Side-chain edits in a nanobody against 2-aminomuconate deaminase

The target is a bacterial 2-aminomuconate deaminase: MTAADIQIYNPDALGAPLGQYTHVTRVKASEFLFIAGMLSADPDGNVVGERDFDAQCTQVFANLHAALRSADADWSNVVQFTTYMVHSQSIPEFMAYRLREFPKMFPDGKYPPNTLLLVDRLVQEPFLVEVQTIAAV

The starting nanobody, numbered sequentially along its chain, is: EVQLVESGGGLVQAGGSLRLSCAASGFTGEFIGMSWYRQAPGKQRVVVASIDKDGNTAYSNSVKGRFTISRDNAKNTVYLQMNSLKPEDTAVYYCARLEWSGGLLYAHWGQGTQVTVSS

Predicted starting complex, target first:
């Protein structure tokens, strides 16, 4: 069983990435995990951190980590995030969250690519952020 | 005109210390955070330390326990105290600042400052 070969790189033509992401990830892997978008819900389905964007990010990534760990994977196996948000004023809060927390999750600086989108709403009105993840093993 | 100016680099013996500064001027937006990156010859630029608007810090494993990032809001300057320096720390060090202004996200880089650690 060979571990996934995950190479990150930033083509000179795109300039240096100015945040906690990378431009390109090249992957050789035997299996991929397609992880549903995680929301700020506890195991009973209650919203955690209503009107508290940072607390919602914390819960979302805790839920993502639990999903990864259930498959014997970790942050180092993540090859892509897609981030859905509902309020443009939350963008600077998300950037602050990543600046603070992503170095802990990705201590070698190998951040996965990310797409950040604004949408009209998530499945329930109190949710402010949802993160969909692909990992490779 | 916005500027980030790194200073404090130089040549130092292994085991020594340096303090880098990143002075910001001309910024009118909301400060999100600032990071120090380094780029060794032939390597990609990687983050080593970060500080956010609330003073929370984060470090890469390669520098944790040896480097300390701090911010002086009055001087609009971020510092990197580098202790117990190793030859592997030899790189150009860049500061990068994220800010939010007018509904737009801006990221800015300094020019870089060379740190050379001799054995």
């Amino acid at each position: 069983m060979t571990a996934a070969d995950i190479q990150i790189y930033n083509p000179d033509a795109l300039g240096a990435p100015l945040g906690q992401y990378t431009h390109v990830t090249r992957v050789k892997a035997s299996e991929f995990l397609f992880i549903a978008g995680m929301l700020s819900a506890d195991p009973d389905g209650n919203v955690v951190g209503e009107r508290d964007f940072d607390a919602q990010c914390t819960q979302v990534f805790a839920n993502l980590h639990a999903a990864l760990r259930s498959a014997d994977a970790d942050w180092s196996n993540v090859v892509q995030f897609t981030t859905y948000m509902v309020h443009s004023q939350s963008i600077p809060e998300f950037m602050a969250y990543r600046l603070r927390e992503f170095p802990k999750m990705f201590p070698d600086g190998k951040y996965p690519p990310n797409t950040l989108l604004l949408v009209d709403r998530l499945v329930q009105e109190p949710f402010l952020v949802e993160v969909q993840t692909i990992a490779a093993v | 005109e916005v500027q980030l100016v790194e200073s404090g680099g130089g040549l130092v013996q292994a085991g020594g210390s340096l303090r880098l500064s990143c002075a910001a001027s001309g910024f009118t937006g909301e400060f999100i955070g600032m990071s120090w990156y380094r780029q060794a010859p032939g390597k990609q630029r990687v983050v080593v330390a970060s500080i956010d608007k609330d003073g929370n810090t984060a470090y890469s494993n390669s520098v944790k326990g040896r480097f300390t990032i701090s911010r002086d809001n009055a001087k609009n300057t971020v510092y990197l105290q580098m202790n117990s320096l190793k030859p592997e720390d030899t790189a150009v060090y860049y500061c990068a600042r994220l800010e939010w202004s007018g509904g737009l996200l801006y990221a800015h880089w300094g020019q870089g400052t060379q740190v050379t650690v001799s054995s």

Nothing here has been measured, and all structures and effects on binding are a model's predictions.

The first design makes the edit M34→Y in the binder's CDR1, where methionine only grazes target L99. Under this edit, the interface is predicted to become neither stronger nor weaker, so the starting sequence remains the working design. Tyrosine grazes L99 too, while binder L98 gains a contact with target M95 and binder W109 loses one with target L18. Position 34 seems too marginal for a ring to help.

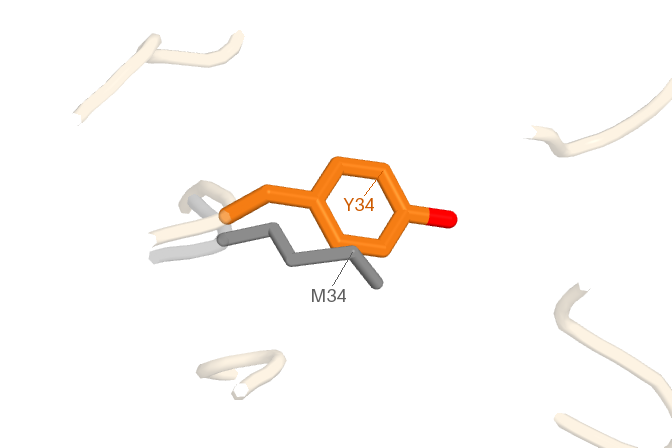
M34→Y, with the old side chain in gray and the new in orange; target residues, blue in the close-ups, are too distant to appear here. Here and below, any dashes link polar atoms that lie close in one sampled model; the text goes by what most predictions agree on, which may be fewer bonds.

A107→V enlarges a CDR3 alanine that rests against target L18. What happens to predicted binding is that it stays put, and the edit is set aside. Valine also rests on L18, but binder W109 no longer does, so the added carbons may simply trade one nonpolar contact for another.

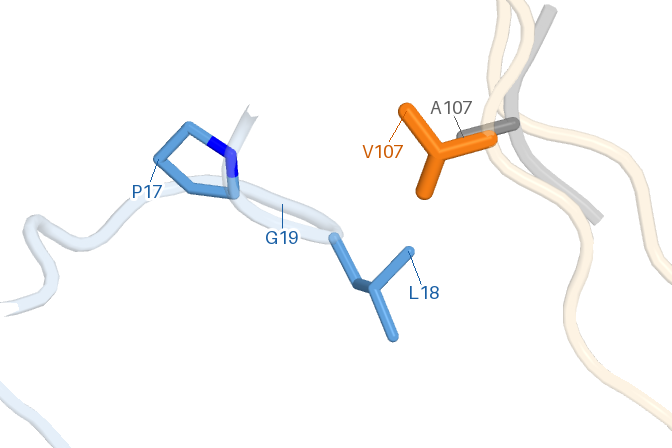
A107→V beside target P17, L18 and G19.

In CDR2, I51→Y replaces an isoleucine that just brushes target L99. Carrying it, the binder is expected to attach with about equal firmness, and the working design is unchanged. Tyrosine finds no lasting partner on the target, which suggests that this side chain contributes little to the interface.

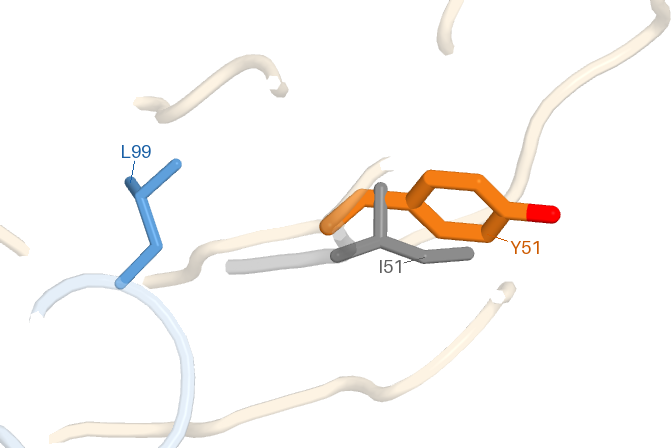
I51→Y with target L99.

W100→L changes the CDR3 tryptophan that lies against I91 and P92 on a target helix. The modelled interface becomes far weaker, so tryptophan stays. The leucine variant cannot be placed reliably on the target, leaving no contacts to inspect. A plausible reading is that this patch needs a broad ring, and that being hydrophobic is not enough.

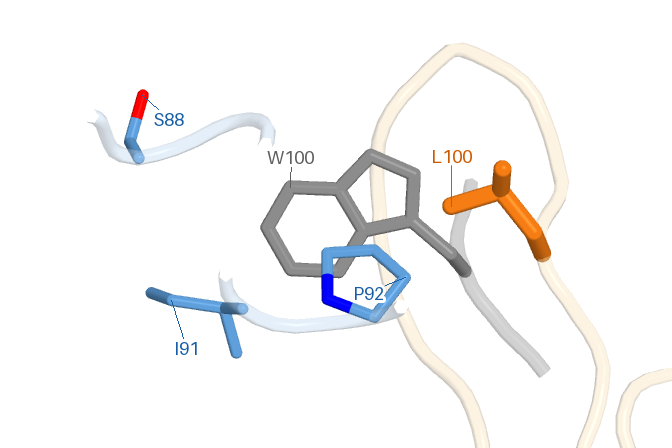
W100→L with target S88, I91 and P92.

The edit A58→F puts a ring where a CDR2 alanine meets target P103. Predicted binding goes down sharply, and the edit is dropped. No trustworthy arrangement of the complex emerges. Since a methyl group already reaches the target here, phenylalanine probably has too little room.

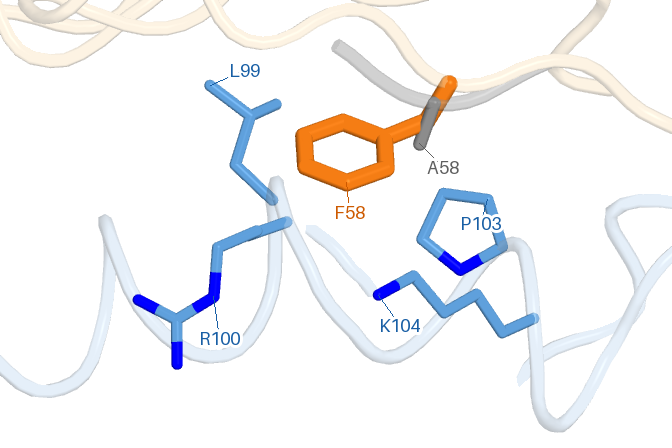
A58→F among target L99, R100, P103 and K104.

W100→Y offers a different aromatic side chain in place of the binder tryptophan on target I91 and P92. Carrying it, the binder is predicted to attach less firmly, and W100 is retained. Tyrosine keeps both contacts and adds a hydrogen bond to the backbone of target S88. That bond apparently fails to repay the surface lost in going from two fused rings to one.

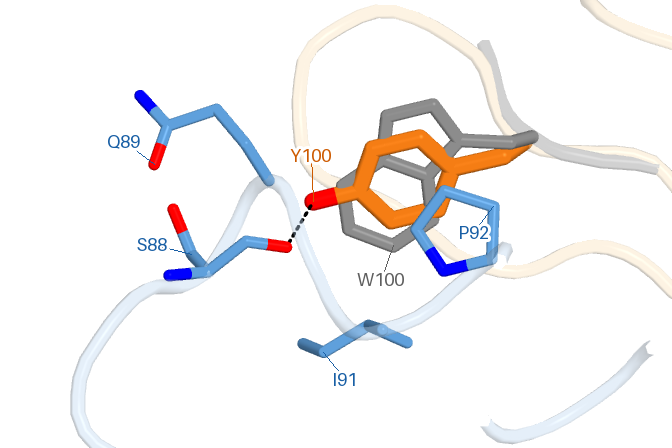
W100→Y with target S88, Q89, I91 and P92.

S50→Y replaces a small CDR2 serine that sits against target L99. Under this edit, the computed interface becomes much weaker, so serine stays. The model finds no convincing way to seat this binder. As at position 58, the likely trouble is a bulky ring where the two surfaces are already close.

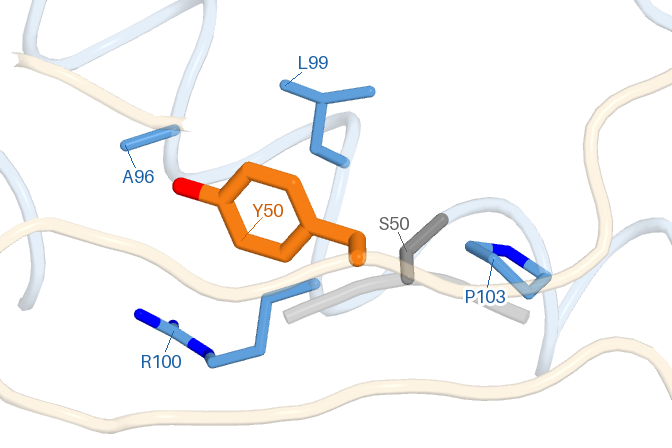
S50→Y near target A96, L99, R100 and P103.

A107→G removes the binder methyl group that touches target L18. What happens to predicted binding is that it goes up, and this becomes the working design. Glycine hardly reaches L18, but binder A96 now lies against it. In the framework, binder Y37 gains a hydrogen bond to the backbone of target G19, and binder Q44 gains one to target N10. Removing the side chain, unlike enlarging it to valine, seems to let this target loop settle against the nanobody.

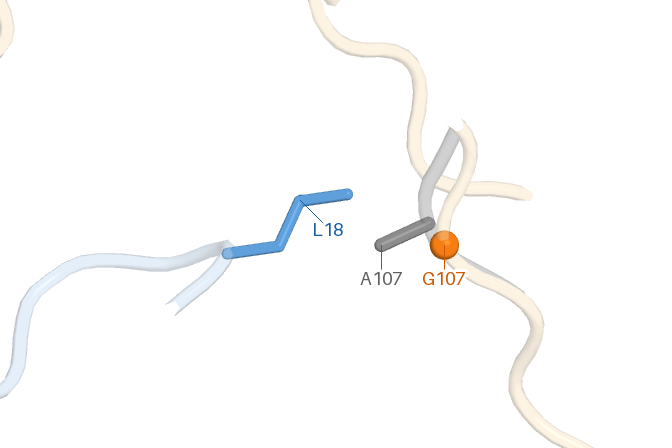
A107→G beside target L18.

With G107 in place, W100→Y is tried on a binder whose tryptophan touches target S88 as well as I91 and P92. The binder is expected to attach less firmly than the working design, which keeps its tryptophan. Tyrosine again bonds to the S88 backbone and rests on I91 and P92. The same result in two backgrounds supports the idea that ring area matters more here than an extra polar contact.

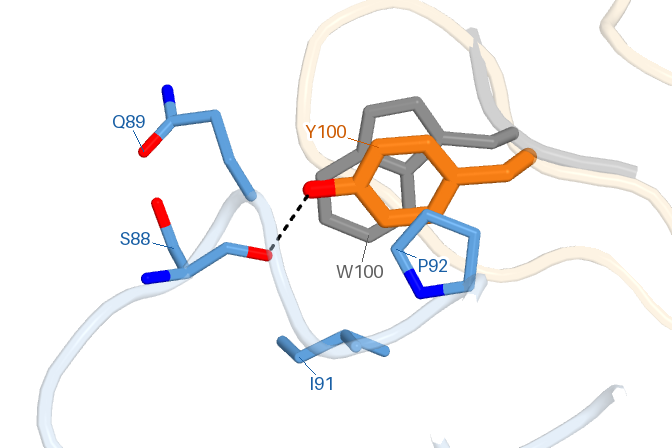
W100→Y in the G107 background, with target S88, Q89, I91 and P92.

L105→M alters the CDR3 leucine that leans on target M95. Under this edit, the interface is predicted to become weaker, and leucine is kept. The new methionine still meets M95, while binder Q44 loses its packing against target Y9. A flexible, unbranched chain may position the binder less well than leucine does, though the link to that distant loss is uncertain.

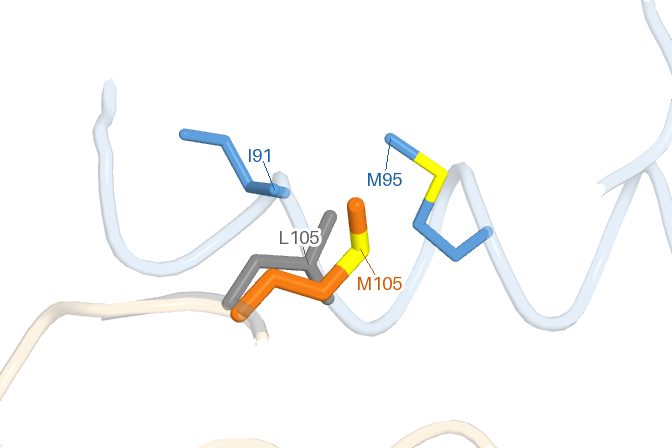
L105→M with target I91 and M95.

D54→Y changes a CDR2 aspartate that has no stable contact with the target. Modelled binding goes up, and Y54 joins G107 in the working design. Tyrosine hydrogen-bonds to target E93, binder K53 forms a salt bridge with the same glutamate, and binder D52 comes against target L99. There are apparent costs: binder E30 now sits near the like charge of E93, and binder I32 and S50 lose contact with target A96 and L99, respectively. Replacing a negative charge with a hydrogen-bond donor probably suits this acidic spot enough to outweigh them.

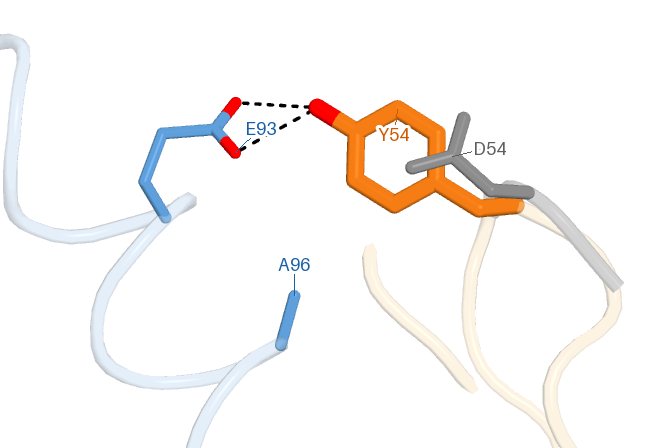
D54→Y with target E93 and A96.

N56→D gives a negative charge to the CDR2 position that lies against target R100. Carrying it, the binder is predicted to attach with much the same firmness, so asparagine remains. Aspartate touches R100 as before but forms no salt bridge. Placing opposite charges side by side does not ensure that they pair.

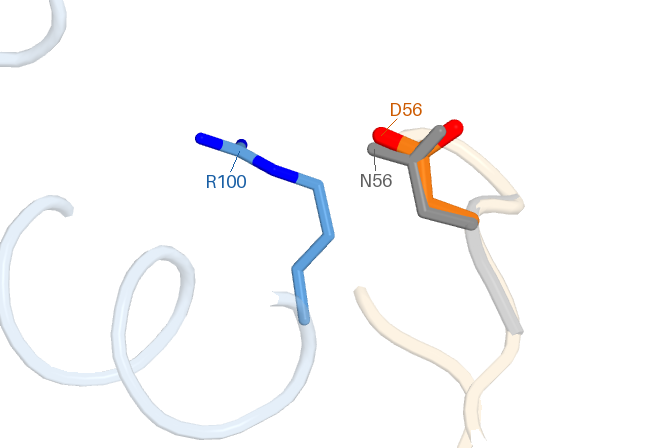
N56→D beside target R100.

In CDR1, S35→K substitutes a long, charged chain for a serine in slight contact with target Q20 and L99. The predicted interface becomes far weaker, and the edit is discarded. Lysine reaches target L99 and hydrogen-bonds to the backbone of target L18 and G19. However, binder Y37 shifts its bond from G19 to the backbone of target P17, binder Q44 loses its bond to target N10, and binder R45 leaves target A16. Lysine seems to win its own contacts by disturbing a more valuable set.

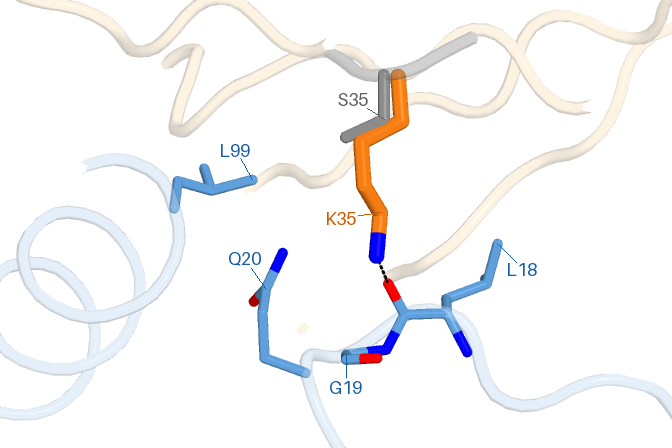
S35→K among target L18, G19, Q20 and L99.

G107→I places a branched side chain where the binder's glycine scarcely meets target L18. What happens to computed binding is that it goes down steeply, so glycine stays. Isoleucine packs against L18, and binder I32 and S50 regain target A96 and L99. Yet the same three framework contacts vanish as with K35: binder Y37, Q44 and R45 with target G19, N10 and A16. Alanine, valine and isoleucine all touch L18 directly, but each probably holds the target loop away from its best fit.

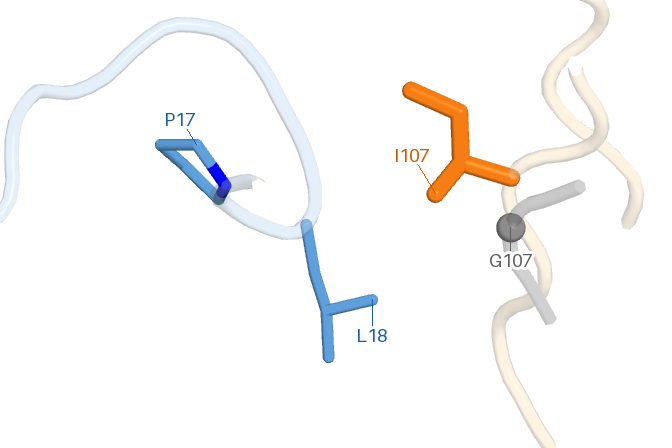
G107→I beside target P17 and L18.

D52→V makes a nonpolar residue of the CDR2 aspartate that contacts target A96 and L99. Carrying it, the binder is expected to attach far less firmly, and aspartate is retained. Valine keeps both contacts and adds target R100, so the contacts do not explain the loss. Aspartate might help shape the CDR2 loop, but that is conjecture.

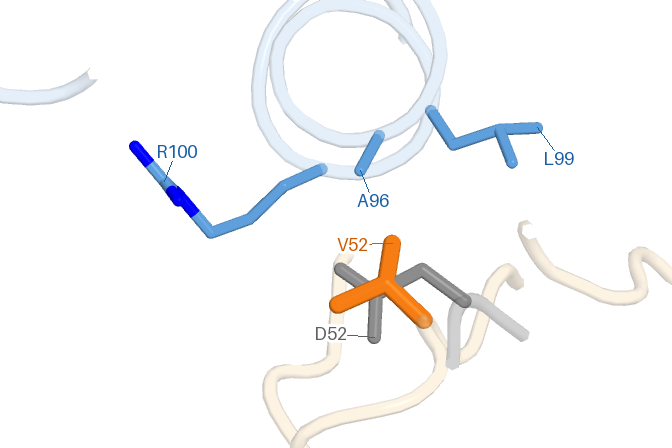
D52→V with target A96, L99 and R100.

L104→Q swaps a CDR3 leucine with no persistent target contact for a polar amide. Under this edit, the interface is predicted to become stronger, and Q104 enters the working design. Glutamine has no regular partner on the target either, but its neighbor, binder L105, now reaches target I91. The benefit is presumably indirect, perhaps through a small adjustment of CDR3.

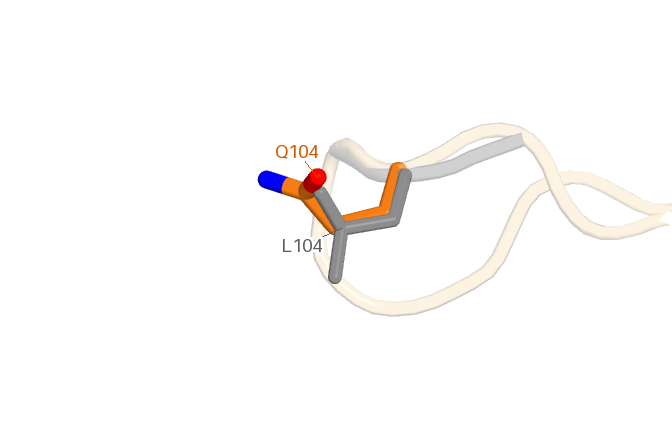
L104→Q, with no target residue near enough to be drawn.

Y54→A trims away the binder ring that both lies against target E93 and hydrogen-bonds to it. Predicted binding goes down, so tyrosine stays. Alanine makes no lasting contact, binder K53 loses its salt bridge to E93, and binder D52 leaves target A96 and L99. This suggests that the earlier gain at position 54 involves more than removing a negative charge, with tyrosine itself helping to hold CDR2 against the helix.

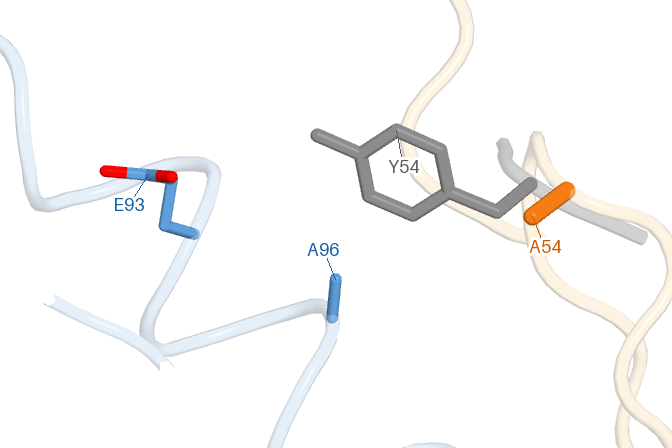
Y54→A with target E93 and A96.

The best design overall carries D54→Y + L104→Q + A107→G. Its interface is modelled with confidence, and it is predicted to bind far better than the starting nanobody. Its sequence is: EVQLVESGGGLVQAGGSLRLSCAASGFTGEFIGMSWYRQAPGKQRVVVASIDKYGNTAYSNSVKGRFTISRDNAKNTVYLQMNSLKPEDTAVYYCARLEWSGGQLYGHWGQGTQVTVSS

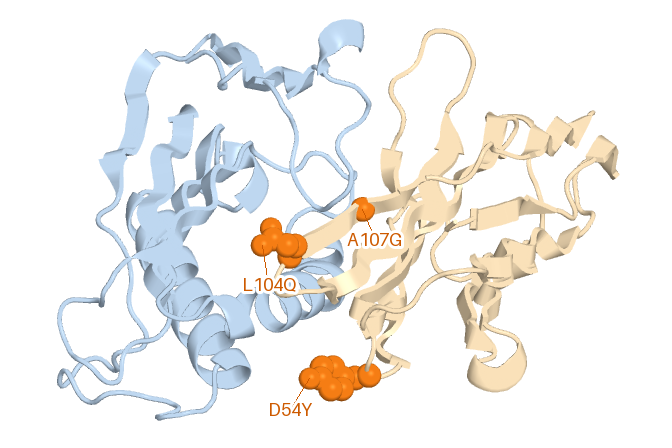
The whole final complex, with the target in pale blue, the binder in pale orange and the side chains that differ from the start as orange spheres.

Along the target's helical stretch from S88 to M95, the predictions favor broad, well-shaped nonpolar side chains from CDR3. Binder W100 covers target S88, I91 and P92, where tyrosine does worse and leucine far worse. Binder L105 covers target I91 and M95 and is preferred to methionine. Beside it, at binder position 104, polar glutamine is favored over leucine even without a direct contact.

From CDR2, the predictions favor Y54 and K53 as hydrogen-bond and charge partners for target E93, and aspartate over valine at position 52, against target A96 and L99. Binder S50 and A58, facing target L99 and P103, are best left small, since an aromatic ring at either carries a large predicted cost. The edits tried at binder positions 34, 51 and 56 make little difference.

At the target segment from Y9 to G19, the predictions favor leaving room. Glycine at binder position 107 goes with hydrogen bonds from framework Y37 and Q44, while binder R45, A96, L98 and W109 gather around target A16 and L18. The things to avoid here are bulk at binder position 107 and a long, charged chain at position 35, both of which add local contacts at the expense of those the framework makes.